# Side-chain replacements in a minibinder against a response regulatory domain

The target was a response regulatory domain-containing protein from Bacteria candidate phyla.

Target sequence: MSSISSRDDVFLGGVRVLVVDDSGPVRGLMTEILEQYGAAVTTVSSASEALEILAHERPDVLVSDLEMPDKDGYWLIGQIRGLPPWRGGATPAAALTGLTGPEERARILRAGFQYHIEKPVAPRKLAGIVAILAKAQSP

Starting binder sequence: MLERFKRFLKTPKDWEKFKEFLEEERKKFANSGKKEEEAMFSLAWFFFELVFESDELSEEEKKEILEELLEVKDFKEVLKLFRKYRAR

Modelled complex:
Amino acid sequence: MSSISSRDDVFLGGVRVLVVDDSGPVRGLMTEILEQYGAAVTTVSSASEALEILAHERPDVLVSDLEMPDKDGYWLIGQIRGLPPWRGGATPAAALTGLTGPEERARILRAGFQYHIEKPVAPRKLAGIVAILAKAQSP
Amino acid sequence: MLERFKRFLKTPKDWEKFKEFLEEERKKFANSGKKEEEAMFSLAWFFFELVFESDELSEEEKKEILEELLEVKDFKEVLKLFRKYRAR
């Protein structure tokens, strides 16, 4: 069962995900979805806290909201990509966004995110993107 | 938002049509700026997917769960209901 199929279940066992969003409901949502697929989820409410946690926990995947008060998701990814890879600078990352146009999507990619996830979050799409990102880090 | 799900709970015979309905409802929330309502919708969507696709729940159990979901008013209530049934 190695082939890709639209009906294959996603499994995230062993994947450590750091979720960054200032909204408690969004953090709760992300936790419930990703844990159902087997991921170990850490949530934080700010970009500054995310940067500290990334250094200590070295998550396999980052999922960060772009719109946060004070320091936003663009600030966060910029700080992360300034780090060397062995300090988390290459951590695979997806951005949580509202509906975006091509210019904002291009900005998201240039900032250092590999994917974006449009809100409201489609649950299976979220799990799938995290799975893709987790595989990109593992040699 | 969940009020429009009632129609499908009375005639839940076509899962593919229900998926299409969820995608259309998702588009209506796009760029709303209301993070809690968006999160509530996504969690309810996830809950519906797990219930409808379950091989372990009887049709009666599925209907009961979905009817309870119609009575919830906010994200906390959806989360509480989701966790109640996930623990089973």

All structures and changes in binding were predicted by computer, not measured in the lab.

1. The V72A mutant was predicted to come out ahead of the starting design, which served as the first reference. Binder position 72 lay in a loop, and neither valine nor the smaller alanine made lasting contact with the target. New contacts appeared elsewhere: binder Arg26 formed a hydrogen bond to the backbone of target Pro120, binder Lys35 met target Val26, and binder Arg86 met target Gln36. The smaller loop residue may have let the helices settle differently, although that link was only an inference. V72A was carried forward, and this mutant became the reference.

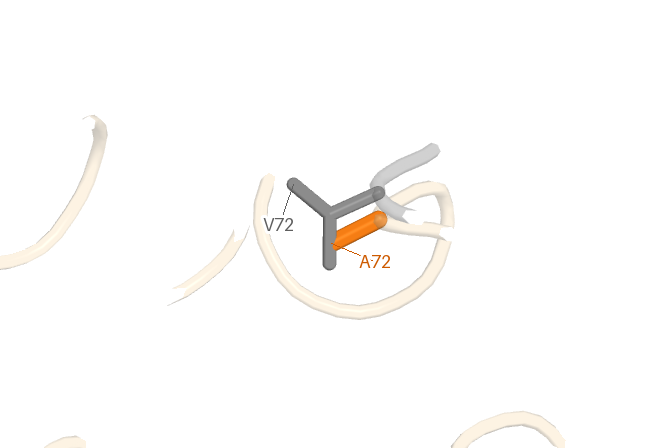
V72A, with the old side chain in gray and the new one in orange; target residues, blue in the close-ups, were too distant to be drawn here. Here and below, any dashes link polar atoms that lie close in one sampled model; some don't hold up in repeat predictions, and the text doesn't count them.

2. Under F75W, predicted binding to the target was severely impaired. In the reference, Phe75 of binder helix 5 lay against Pro25, Gly28 and Leu29 on a target helix. Glycine has no side chain, so it leaves a shallow hollow on a helix where a flat ring can rest. With tryptophan, the binder could not be placed reliably on the target, leaving no new contacts to interpret. The larger double ring probably did not fit the space, and Phe75 was kept.

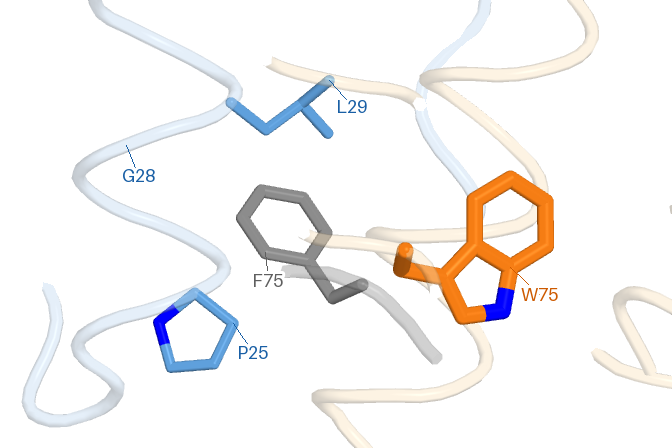
F75W, shown with target Pro25, Gly28 and Leu29.

3. Together, F29I, E53K and F75M were predicted to be highly detrimental to binding relative to the reference. In binder helix 2, Ile29 still touched target Pro120, as phenylalanine had. The charge reversal at position 53 in helix 3 exchanged a salt bridge with target Arg124 for one with target Asp8. Binder Met75 reached target Pro25 and Leu29 but no longer covered Gly28. Loss of the flat ring was a plausible cause, but the three replacements could not be judged separately, and none was kept.

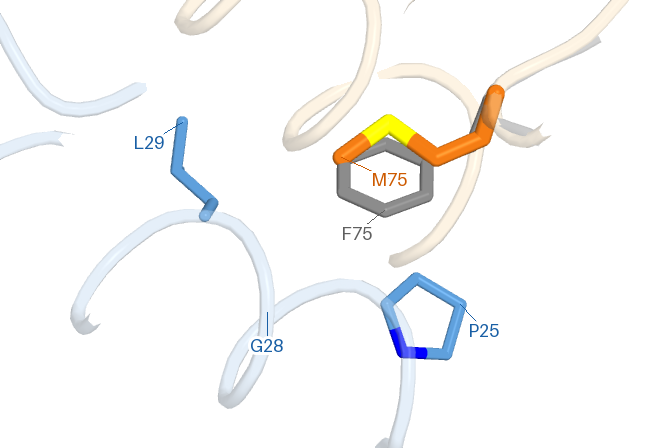
F75M, shown with target Pro25, Gly28 and Leu29.

4. When R26A was modelled, it came out ahead of the reference. Arg26, in binder helix 2, had formed a salt bridge with target Glu118 and hydrogen bonds to the backbone of Glu118 and Pro120. Alanine gave these up and kept only the packing against Pro120. Around it, binder Lys27 gained contact with target Pro120, and binder Ala30 and Glu38 with target Lys119. Meanwhile, binder Phe29 and Phe41 left Pro120, and binder Ser42 lost its hydrogen bond to the backbone of target Val121. Exposed polar bonds compete with water and restrain a flexible side chain, so they may have been worth less than the fit that a small residue allowed. R26A joined V72A in the reference.

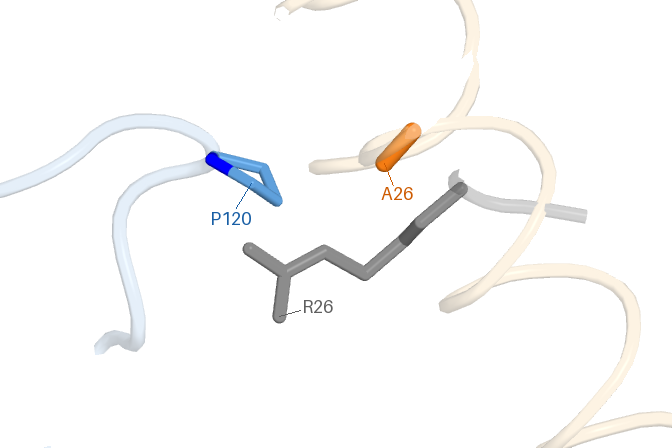
R26A beside target Pro120, with the old binder laid onto the new pose.

5. With K27R, computed binding to the target was preserved at about the level of the reference. Both lysine and arginine at this site in binder helix 2 rested against target Pro120. Each offers a long chain with a positive tip, and the contact apparently had no use for the extra hydrogen-bonding capacity of arginine. The reference kept Lys27.

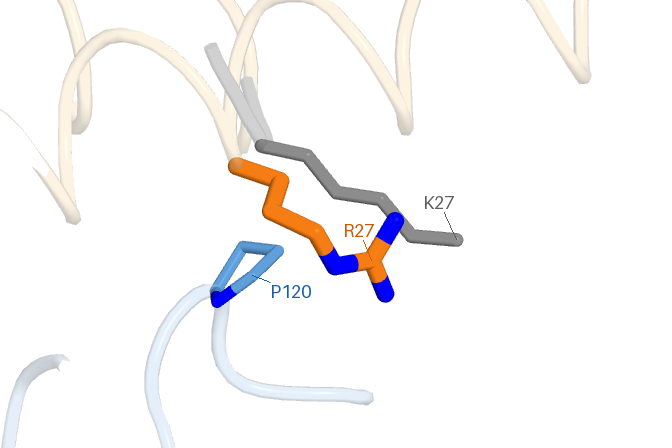
K27R, shown with target Pro120.

6. The combination of A26V, E53R and R83P was expected to be very harmful to binding compared with the reference. Beforehand, binder Ala26 had touched target Pro120, binder Glu53 had paired with target Arg7 and Arg124, and binder Arg83 had lain against target Glu32 in a salt bridge. The mutant gave no trustworthy arrangement of the complex. Each replacement carried a risk: valine added branched bulk in helix 2, arginine in helix 3 faced positive former partners, and proline removed a charge while possibly distorting helix 5. Their shares of the loss were unknown, and all were discarded.

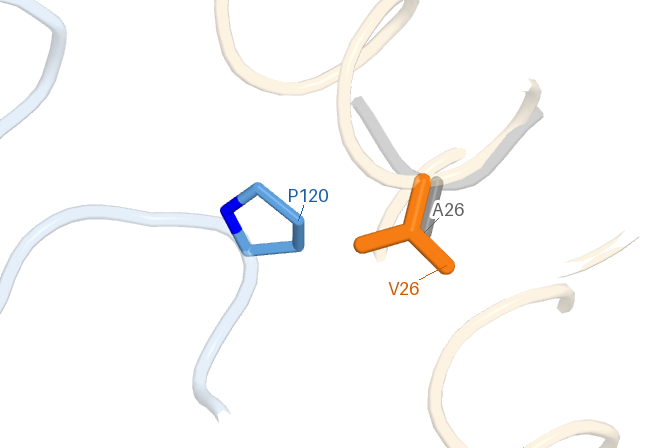
A26V beside target Pro120, with the mutant laid onto the pose of the earlier design.

7. The F46N mutant was predicted to fall far behind the reference. Phe46, in binder helix 3, had spanned target Ile33, Gln36 and Pro123, bridging two separate stretches of the target chain. The small, polar asparagine reached only Pro123, and the binder shifted. Binder Asn31 gained a hydrogen bond to the backbone of target Leu99, and target Lys119 paired with binder Glu38 while losing its closeness to the like charge of binder Lys35. These seemingly favorable changes apparently could not make up for uncovering a largely nonpolar patch. Phe46 stayed.

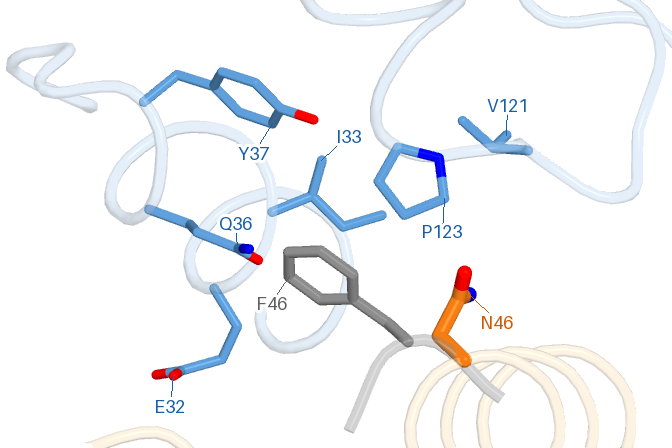
F46N, shown with target Glu32, Ile33, Gln36, Tyr37, Val121 and Pro123.

8. Under L70A, modelled binding was essentially unchanged from the reference. Position 70 lay in binder helix 4, where neither leucine nor alanine consistently touched the target, which fitted the lack of effect. Trimming a side chain away from the interface therefore did not always help as it had at nearby position 72. Leu70 was retained.

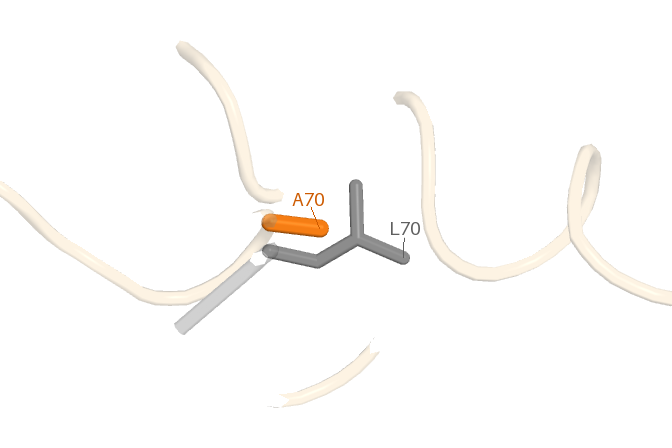
L70A, with no target residue near enough to be drawn.

9. Relative to the reference, F46L was predicted to be strongly detrimental to binding. Leucine in binder helix 3 held on to target Pro123 but lost Ile33 and Gln36, just as asparagine had. Because leucine is itself hydrophobic, the comparison suggested that nonpolar character was not enough, and that the site needed the reach and broad face of the ring. The reference was unchanged.

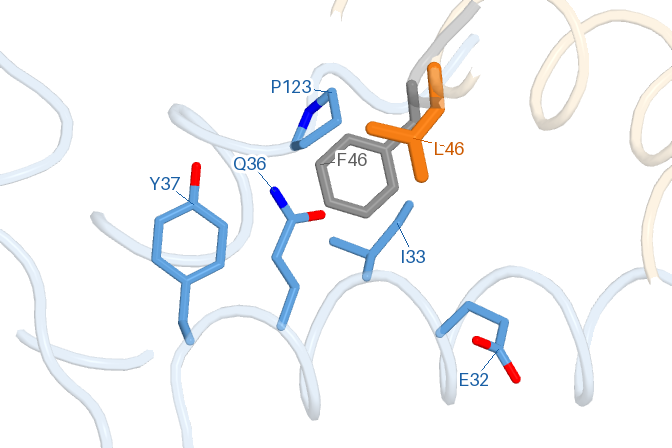
F46L, shown with target Glu32, Ile33, Gln36, Tyr37 and Pro123.

10. When A39M was modelled, it finished far behind the reference. The methyl group of Ala39, in binder helix 3, had nestled among target Pro25, Val26 and Leu29. With methionine, no dependable placement of the binder emerged. An alanine surrounded in this way often marks a point where two helices approach closely, and a long side chain probably pushed them apart. Ala39 was kept.

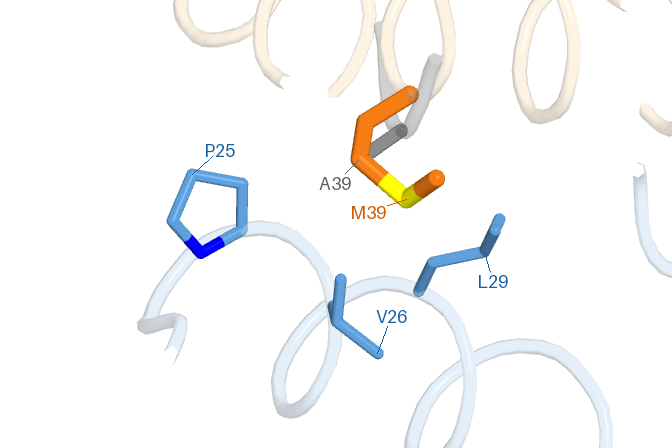
A39M, shown with target Pro25, Val26 and Leu29.

11. With E16R, A26R and A72V together, predicted binding was greatly weakened against the reference. This mutant undid both accepted replacements and added a charge reversal in binder helix 2. Positions 16 and 72 had no stable target contact before or after, and the restored Arg26 touched target Pro120 without its earlier polar bonds. Binder Lys27, Ala30 and Glu38 lost the contacts they had gained with R26A. Instead, binder Phe29, Ala30 and Asn31 met target Pro120, Leu99 and Gly98, respectively. The result agreed with the two alanines being useful, although an effect of E16R could not be excluded. None of the three was adopted.

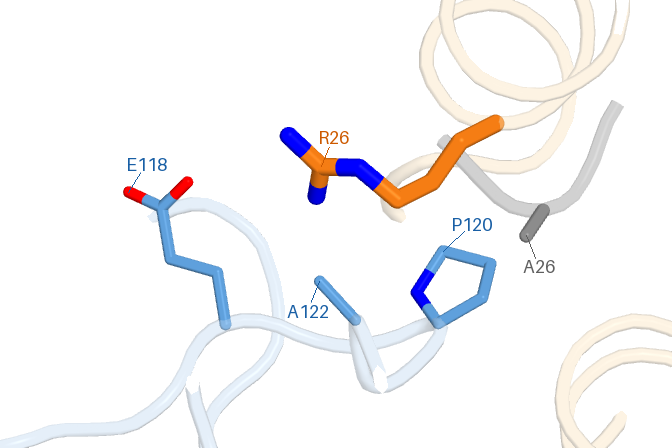
A26R with target Glu118, Pro120 and Ala122, the old binder laid onto the new pose.

12. F46K was computed to be highly unfavorable for binding relative to the reference. Lysine at this helix 3 site retained only target Pro123, again leaving Ile33 and Gln36 without their partner. It is long, but also narrow, flexible and charged, which likely made it a poor cover for the patch. Polar, aliphatic and charged replacements had now all lost the same contacts, pointing to the shape of the ring as the important feature. Binder Phe46 remained.

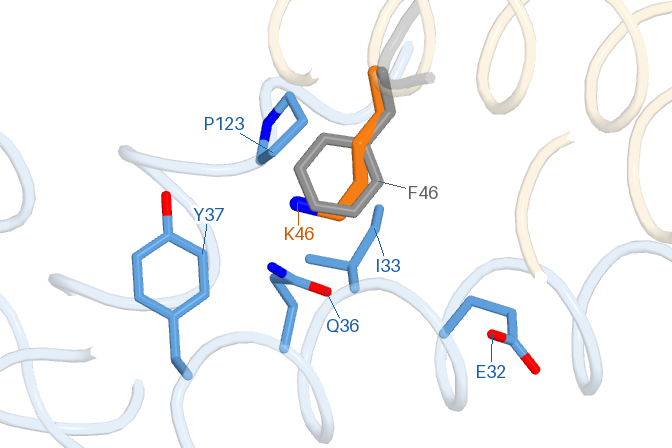
F46K, shown with target Glu32, Ile33, Gln36, Tyr37 and Pro123.

13. The F75L mutant was predicted to trail the reference by a wide margin. Leucine in binder helix 5 touched target Pro25 but not Gly28 or Leu29. The effects spread to binder Lys35, which lost its salt bridges with target Asp21 and Asp22 and its contact with Val26. New contacts of binder Phe47 with target Ile4, and of binder Phe82 with target Gln36, did not compensate. The ring at position 75 thus seemed both to cover its own patch and to help orient the binder, and it was retained.

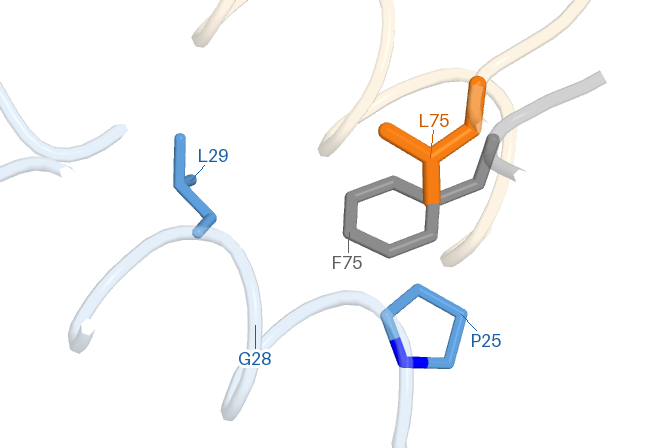
F75L, shown with target Pro25, Gly28 and Leu29.

14. Under F82Y, binding was predicted to be impaired compared with the reference. Tyrosine in binder helix 5 kept the ring's contact with target Glu32 and added a hydrogen bond to target Gln36, while binder Glu38 gained a salt bridge with target Lys119. The contacts therefore did not explain the decline. One possibility was that taking the hydroxyl group out of water cost more than its new bond returned. Phe82 stayed in the reference.

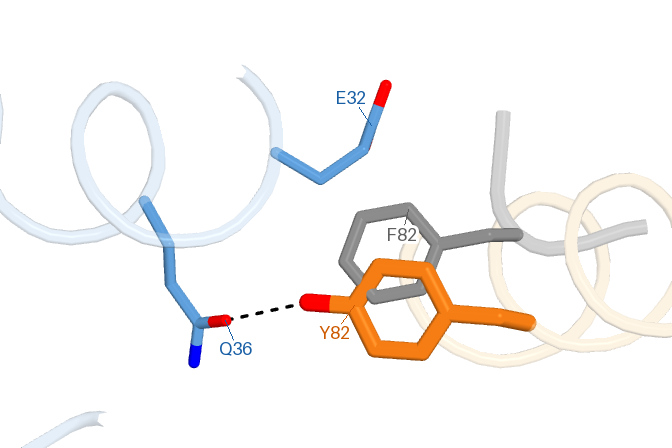
F82Y, shown with target Glu32 and Gln36.

15. As a set, S42T, L43M and F75L were expected to be very detrimental to binding relative to the reference. In binder helix 3, Thr42 lay against target Leu29 as serine had, and Met43 kept Leu29 while also reaching target Glu32. Binder Leu75 again touched only target Pro25. Binder Lys35 lost its salt bridge with target Asp21, its contact with Val26 and its hydrogen bond to the backbone of Glu67. Since F75L alone had caused a large predicted loss, it could account for this one, leaving the other two replacements unresolved. None was carried forward.

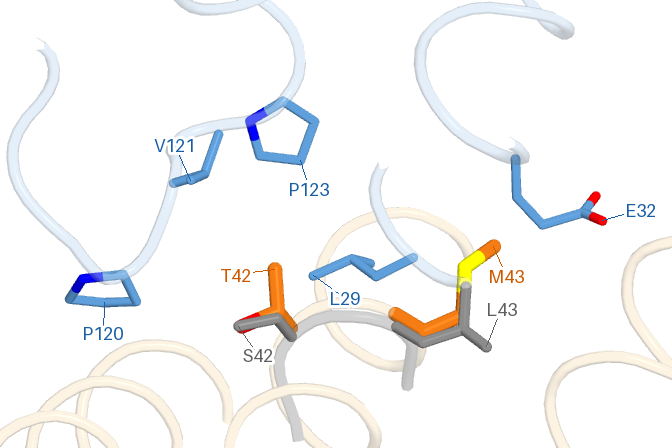
S42T and L43M, shown with target Leu29, Glu32, Pro120, Val121 and Pro123.

16. When F5W, F41Y and L79R were modelled together, the mutant came out ahead of the reference. Neither binder position 5, in helix 1, nor position 41, in helix 3, made persistent target contact before or after. In helix 5, Leu79 had placed a nonpolar side chain against the acidic target Glu32. Arginine kept that contact, added a salt bridge to it and extended to target Gly28. This better match of charge was the most visible explanation, but L79R was never tried alone, and the aromatic replacements might have acted through the binder's fold. All three were accepted.

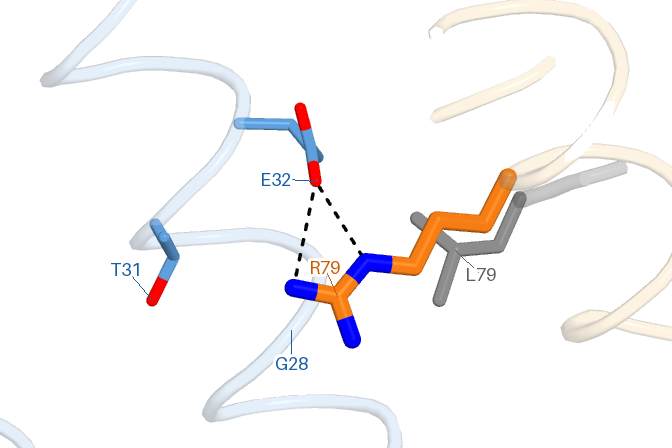
L79R, shown with target Gly28, Thr31 and Glu32.

Mutant 16 was the best design overall. It carried F5W, R26A, F41Y, V72A and L79R, its modelled interface was confident, and it was predicted to bind far better than the starting design.

Final binder sequence: MLERWKRFLKTPKDWEKFKEFLEEEAKKFANSGKKEEEAMYSLAWFFFELVFESDELSEEEKKEILEELLEAKDFKEVRKLFRKYRAR

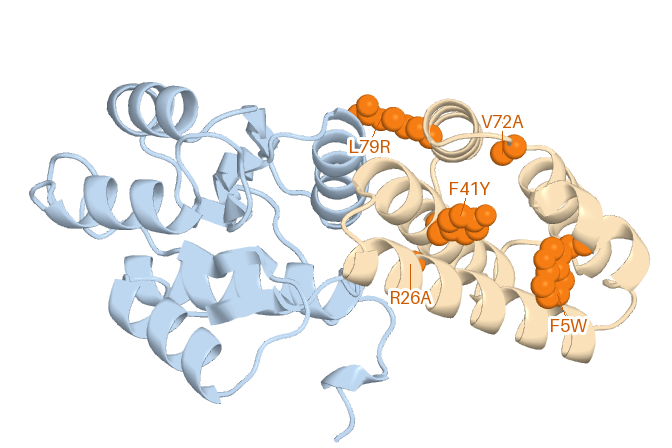
The whole final complex, with the target in pale blue, the binder in pale orange and the side chains that differ from the start as orange spheres.

Against this target, the predictions favored an interface carried by binder helices 3 and 5, with closely fitted nonpolar side chains. They preferred phenylalanine at position 46, across target Ile33, Gln36 and Pro123, and at position 75, over target Pro25, Gly28 and Leu29. Small residues were favored too: alanine over methionine at binder position 39, alanine over arginine at position 26 beside target Pro120, and alanine over valine in the loop at position 72.

Around this center, the best design met the target's acidic residues with positive charge. Binder Lys35 paired with target Asp21, Asp22 and Asp65, and binder Arg79 and Arg83 with target Glu32, although no single replacement isolated the value of these pairs. The predictions argued against removing the ring at binder position 46 or 75, adding bulk at 39 or 75, and adding a hydroxyl at 82. On the whole, they favored preserving the close fit over collecting extra hydrogen bonds.